# A helical minibinder against a bacterial peroxiredoxin

The target is a bacterial thioredoxin-dependent peroxiredoxin, an enzyme that reduces peroxides. Its binding site combines strands bearing exposed aromatic and lysine side chains with a neighboring group of polar loops.

Target sequence: MDKVQPITCVATSDLTVNIPDTQGRNIVLYFYPKDATPGCTTEGQDFRDNHQAFVDANSVIYGVSKDDLAKHEKFKAKQEFPFELIADTEGELCEAFGVWQLKKFMGKEYMGIVRSTFVIDANGNVLKSWDKVKVKGHVDEVLAFVKTL

Starting binder, 92 residues: SREFYRLIREAFEKIEEFERNAGGDVELLERLLEQILQLFQQIMEVLKEMIRRAASAGDEEQLAMDKKLKDDFADFRDHMSLQLERMLERSQ

This is the structural model for those sequences.
Amino acid sequence: MDKVQPITCVATSDLTVNIPDTQGRNIVLYFYPKDATPGCTTEGQDFRDNHQAFVDANSVIYGVSKDDLAKHEKFKAKQEFPFELIADTEGELCEAFGVWQLKKFMGKEYMGIVRSTFVIDANGNVLKSWDKVKVKGHVDEVLAFVKTL
Amino acid sequence: SREFYRLIREAFEKIEEFERNAGGDVELLERLLEQILQLFQQIMEVLKEMIRRAASAGDEEQLAMDKKLKDDFADFRDHMSLQLERMLERSQ
């Protein structure tokens, strides 16, 4: 995917989020499996702990999972995330970004989110993506990239 | 580990039972989900112990395999638990 068609999403804090950003910022869009699990918590904390540096790089962070808004509000509040979480409950955003895929664990098939991150400029261009993300060190890589913009 | 495979088999059986009863008895589905989540917790503890033992033994090949298995299970657990929670919500 090289260019994102405009989409409007429901997010925490009673917000509607536009992708690409209508205020001219870069969007750091990260997809994760489920709220309040260890890896997803660590990834969100890493983004939180670097949030001002992303703001300084003219970037806004959104986390995406299929959890509903109520779960997202609880997760955001408990972890004190300064960024919003998008409730992709019907999977439209995950499917548009190609991150909703068939997976297998010990013979049992299941659909799941491939942990991924996208940097999207205000014109809808996907400037960089990370596929099959390992959480350790990931946010530092994303931040380093957005600083080059 | 024989304990890991036993727990996995039991979890898969409970998930299949949950799926067979979807749209039916809500109290049964709640009990099954609680049991599945408890099994997931037990599986994670066994995986952590397998990792500790491989690390203590200095068996780098086994350590790498067990860490990958733990990561793969965690992904399965996260997605499956959300899927089952959503199926339960729709049965209410």

All structures and binding changes described here are predictions from computation, not experimental observations.

Binder helix 1 lies against target Phe105, Met106 and Lys108. Binder helix 3 runs from target Phe105 and Tyr110, past Pro33 and Lys34, to the loops carrying Lys66 and Thr89. Each trial makes one substitution in the baseline, the best design so far, which is initially the starting binder.

## Helix 3 along the target's strands

Trial 1 is D75Y. Binder Asp75 rests against target Lys103, forms a salt bridge with it and hydrogen bonds to Tyr110. The substitution is predicted to be harmful. The tyrosine lies against target Pro33, Lys103 and Tyr110 and bonds to the Ile113 backbone, but the salt bridge is gone. The added contacts may not repay the cost of fitting a large ring into this polar spot.

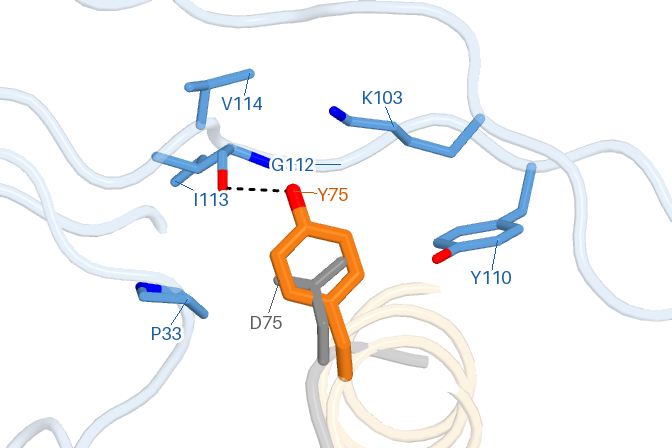
D75Y, with the old side chain in gray, the new one in orange and target residues, including Pro33, Lys103, Tyr110 and Ile113, in blue. Only one of the repeated predictions is pictured each time, with dashes for its possible hydrogen bonds; the text follows the consensus of the predictions, so the two can differ.

Trial 2, F76V, shrinks a binder side chain that sits among target Phe105, Lys108 and Tyr110. Computed binding is about the same, and the baseline stands. Valine still touches Phe105 and Tyr110 but falls short of Lys108, while binder Arg86 now lies near the like charge of target Lys66. A smaller hydrophobic group seems sufficient against these rings.

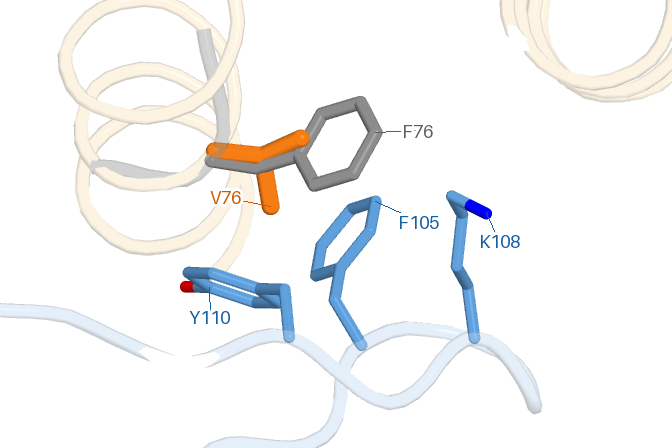
F76V beside target Phe105, Lys108 and Tyr110.

## Helix 3 and the target's loops

Trial 3 is R86K, late in helix 3, where binder Arg86 hydrogen bonds to the backbone of target Lys66 and Thr89. The calculation favors it, and R86K enters the baseline. Lysine keeps these bonds and also settles against Lys66, despite their like charges. Its slimmer tip may fit between the loops more easily than arginine's broad guanidinium group.

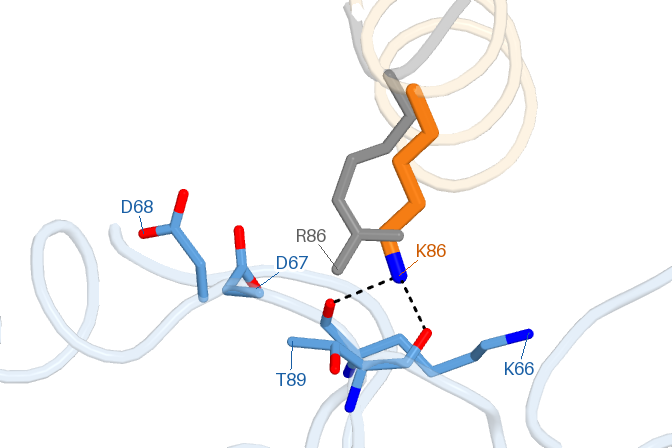
R86K with target Lys66, Asp67, Asp68 and Thr89.

In trial 4, S81T adds a methyl group to a binder serine that hydrogen bonds to target Lys34. Computed binding goes down. Threonine touches Lys34 without bonding to it, and binder Glu85 loses its salt bridge to that lysine. Packing also lapses between binder His79 and target Ile113, and between binder Lys86 and target Lys66. The branched side chain probably disturbs the polar network around Lys34.

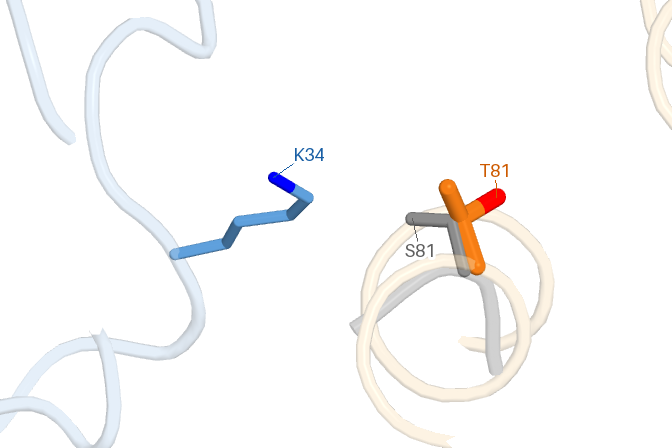
S81T next to target Lys34.

Trial 5, L82Q, puts an amide where binder Leu82 nestles among target Lys34, Lys66 and Asp67. This is disfavored by the calculation. Glutamine only grazes Lys66 and Asp67, binder Glu85 loses its bridge to Lys34, and binder Asp78 and His79 no longer pack against target Thr37 and Ile113, respectively. Leucine likely steadies the helix by covering the carbon portions of charged target residues.

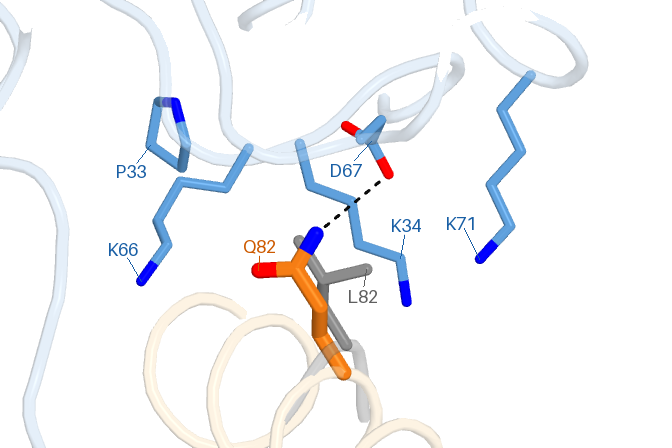
L82Q among target Pro33, Lys34, Lys66, Asp67 and Lys71.

## The center of the site and its flanks

Trial 6 is H79P, midway along the contact face of helix 3. Binder His79 touches target Pro33, Tyr110, Gly112 and Ile113 and hydrogen bonds to the Ile113 backbone. Computed binding drops sharply. Proline reaches only Tyr110 and Gly112. Binder Asp75 loses its bridge to target Lys103 and trades its Tyr110 hydrogen bond for a backbone one, while binder Lys86 lets go of target Thr89. Proline cannot donate a hydrogen bond and probably distorts the helix, which would explain losses on either side.

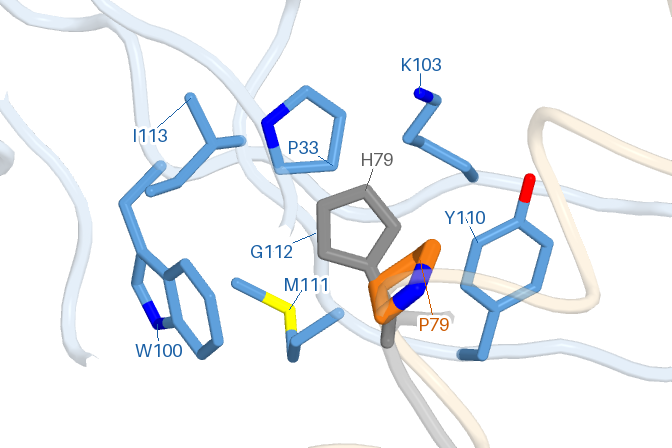
H79P with target residues including Pro33, Tyr110, Gly112 and Ile113.

Trial 7, D72S, removes a charge earlier in helix 3, where binder Asp72 leans on target Phe105. The change is predicted to be harmless, with no gain to carry forward. Serine touches the same ring, suggesting that this contact does not need a carboxylate.

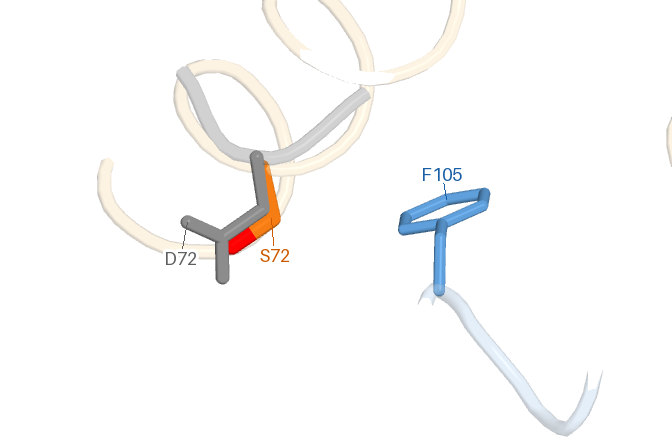
D72S beside target Phe105.

Trial 8, K86E, reverses the charge of binder Lys86, which lies against target Lys66 and bonds to the backbone there and at Thr89. Computed binding goes down. Glutamate finds no lasting contact with the target. Although an acid might seem a natural partner for Lys66, the useful partners here are probably backbone carbonyls, which need a donor such as lysine or arginine.

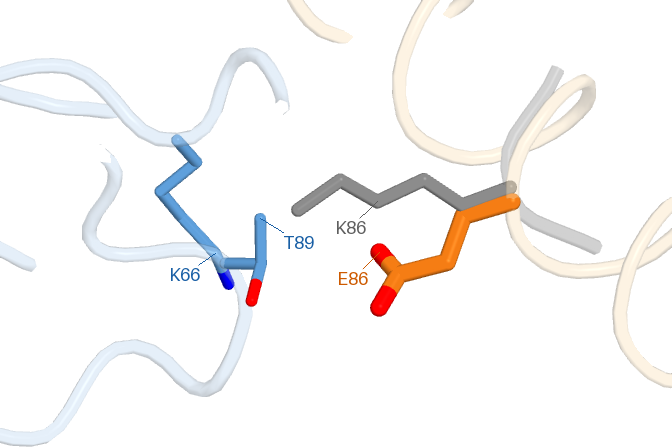
K86E with target Lys66 and Thr89.

Trial 9 moves to helix 1 with E19Q, neutralizing a binder glutamate that forms a salt bridge with target Lys108. The calculation shows little preference, so Glu19 stays. Glutamine hardly reaches Lys108, but binder Glu16 takes up a salt bridge to it, which may compensate.

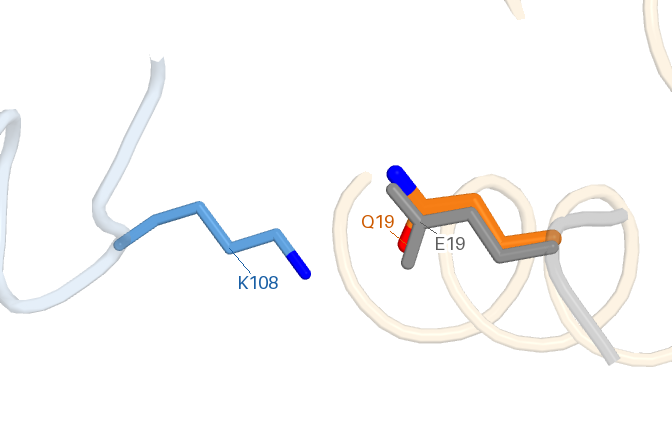
E19Q near target Lys108.

Trial 10, L82Y, places an aromatic ring where binder Leu82 meets target Lys34, Lys66 and Asp67. It is predicted to be very harmful. Tyrosine keeps contact with Lys66 and bonds to the target's Thr89 backbone. However, binder Ser81 loses its bond to Lys34, and binder Glu85 loses its bridges to target Lys34 and Lys71. The ring seems too large to let its neighbors reach their partners. Together with L82Q, this suggests that both size and nonpolar character matter here.

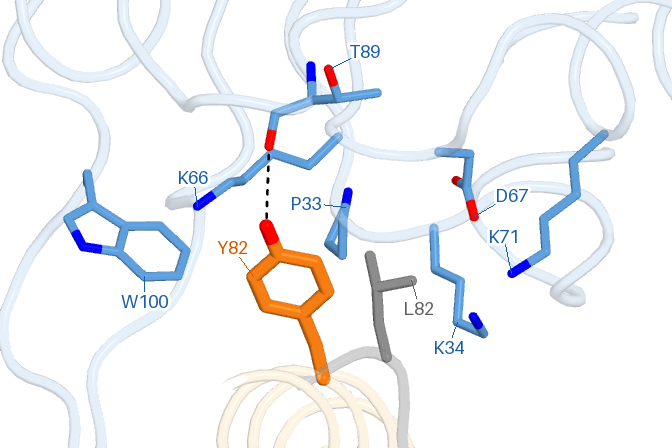
L82Y amid target residues including Lys34, Lys66, Asp67, Lys71 and Thr89.

In trial 11, D72E lengthens the binder acid that rests on target Phe105. Computed binding holds steady, and the baseline is unchanged. Glutamate makes the same contact as aspartate and serine, so this position appears tolerant of modest changes in length and charge.

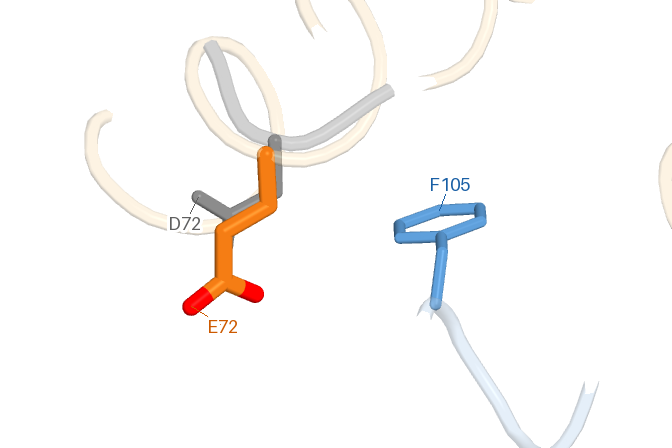
D72E beside target Phe105.

Trial 12 is H79N, replacing the binder histidine that sits against target Pro33, Tyr110, Gly112 and Ile113 and bonds to the Ile113 backbone. Computed binding goes up, and the baseline becomes H79N/R86K. Asparagine gives up packing against Ile113 but keeps the backbone bond and the other contacts. Binder Asp78 gains a hydrogen bond to target Thr37 and binder Met80 meets Tyr110, although binder Lys86 stops packing against target Lys66. The compact amide may let the helix seat better while preserving a bond that proline cannot make.

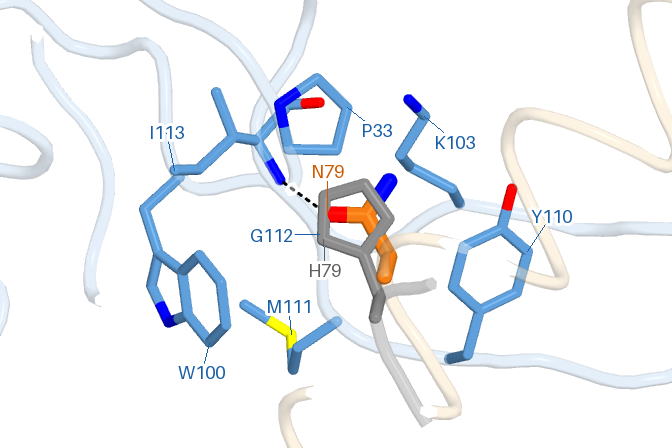
H79N with target residues including Pro33, Tyr110, Gly112 and Ile113.

## The charged border of the interface

Trial 13, E16D, shortens a binder acid on helix 1 that only brushes target Lys108. The predicted effect is neutral, and Glu16 is retained. Aspartate forms a salt bridge with Lys108, and binder Lys86 again rests against target Lys66. The new bridge may add little because binder Glu19 already pairs with Lys108.

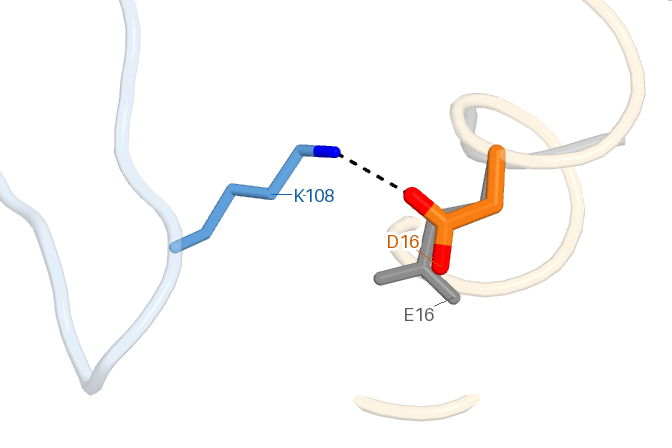
E16D near target Lys108.

Trial 14 is D75S, at the binder aspartate that pairs with target Lys103 and hydrogen bonds to Tyr110. It is predicted to be harmless, though no better than the baseline. Serine makes only glancing contact with either residue, and binder Ile8 loses contact with target Met106. The salt bridge thus appears dispensable, which points to bulk as the likelier problem with D75Y.

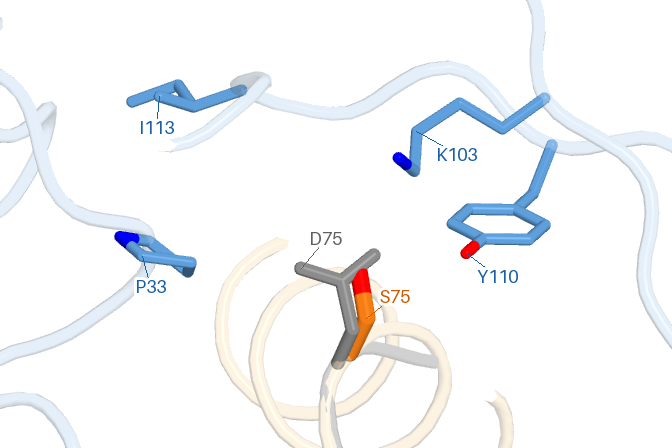
D75S with target Pro33, Lys103, Tyr110 and Ile113.

Trial 15, E85D, shortens the binder glutamate that bridges to target Lys34 and Lys71. Computed binding barely moves, so Glu85 stays. Aspartate holds only Lys34. Binder Ser81 now touches that lysine without a hydrogen bond, and binder Lys86 gains packing against target Lys66. An acid paired with Lys34 seems to be enough.

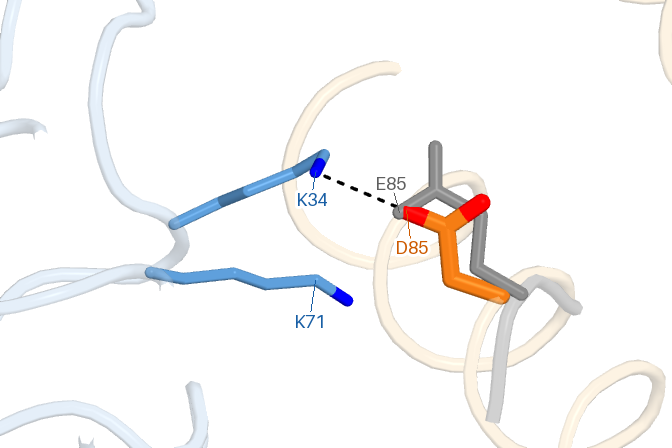
E85D with target Lys34 and Lys71.

In trial 16, Q83D introduces a charge at binder Gln83, which skims target Trp100 and Met111. The calculation neither favors nor disfavors it, and it is not kept. Aspartate has no persistent target contact, while binder Lys86 settles against target Lys66. The glutamine probably contributes little that could be lost.

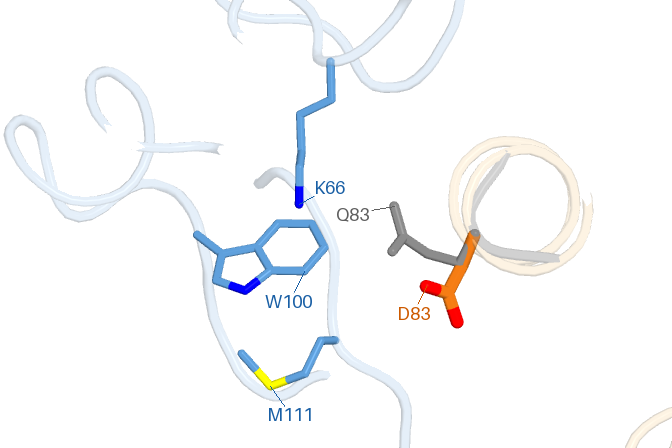
Q83D with target Lys66, Trp100 and Met111.

Trial 17 is E89S, near the end of helix 3, where binder Glu89 forms a salt bridge with target Lys71 but also lies close to the negative Asp68. Computed binding is essentially unchanged, as is the baseline. Serine makes no stable contact, so the lost attraction and the relieved repulsion may roughly cancel.

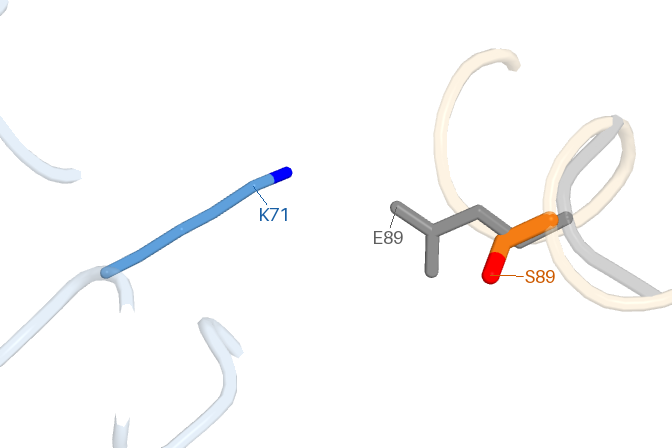
E89S near target Lys71.

Trial 18, E85F, exchanges the binder acid that pairs with target Lys34 and Lys71 for a nonpolar ring. The calculation strongly disfavors it. Phenylalanine does not engage the target, and contacts change along the helix. Binder Asp78 leaves target Thr37 for Lys34, binder Asn79 loses target Pro33, and binder Met80 picks up target Lys108. Since aspartate is tolerated here, the likely cause is loss of a negative charge that helps position the helix.

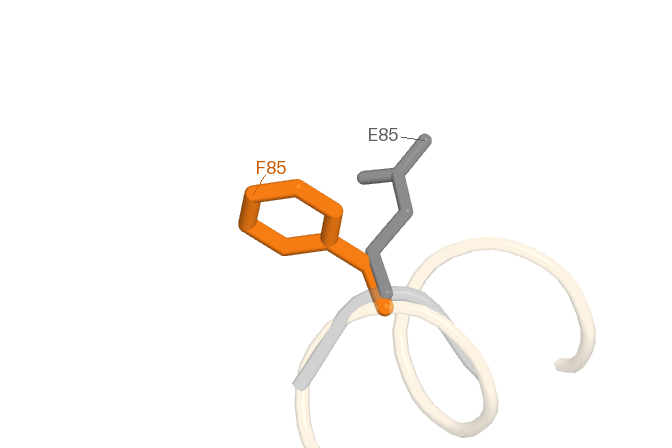
E85F, with the old binder superimposed on the new pose and no target residues drawn.

## The whole interface

The best design is H79N/R86K, whose predicted binding is far better than that of the starting binder.

Final sequence: SREFYRLIREAFEKIEEFERNAGGDVELLERLLEQILQLFQQIMEVLKEMIRRAASAGDEEQLAMDKKLKDDFADFRDNMSLQLEKMLERSQ

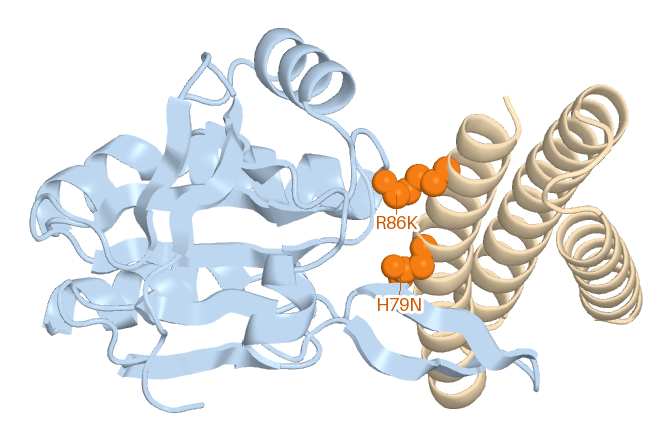
The final complex, with the target in pale blue, the binder in pale orange and the H79N/R86K side chains as orange spheres.

The predictions favor a binder that covers the target's exposed hydrophobic patch and extends a helix across its polar loops. Binder Phe4, Tyr5, Ile8, Phe12, Leu69, Phe73 and Phe76 cover the area around target Phe105 and Met106. Only Phe76 is varied, and it tolerates valine, so the role of the others rests on the modelled structure alone.

Along binder helix 3, the calculation prefers side chains that hydrogen bond to the target backbone: a compact asparagine at 79 for Ile113, and a lysine at 86 for Lys66 and Thr89. Between them it favors a small hydroxyl at 81, a medium-sized aliphatic residue at 82 and an acid at 85, all gathered around target Lys34. Every disfavored substitution at these three positions loses the salt bridge to that lysine. Binder positions 16, 19, 72, 83 and 89 accept the polar replacements tried singly, and 75 accepts serine.

The predictions argue most strongly against proline at 79 and aromatic rings at 82 or 85. They also disfavor tyrosine at 75, threonine at 81, glutamine at 82 and an acid at 86. On this surface, a new contact appears worth having only if the neighboring polar network survives it.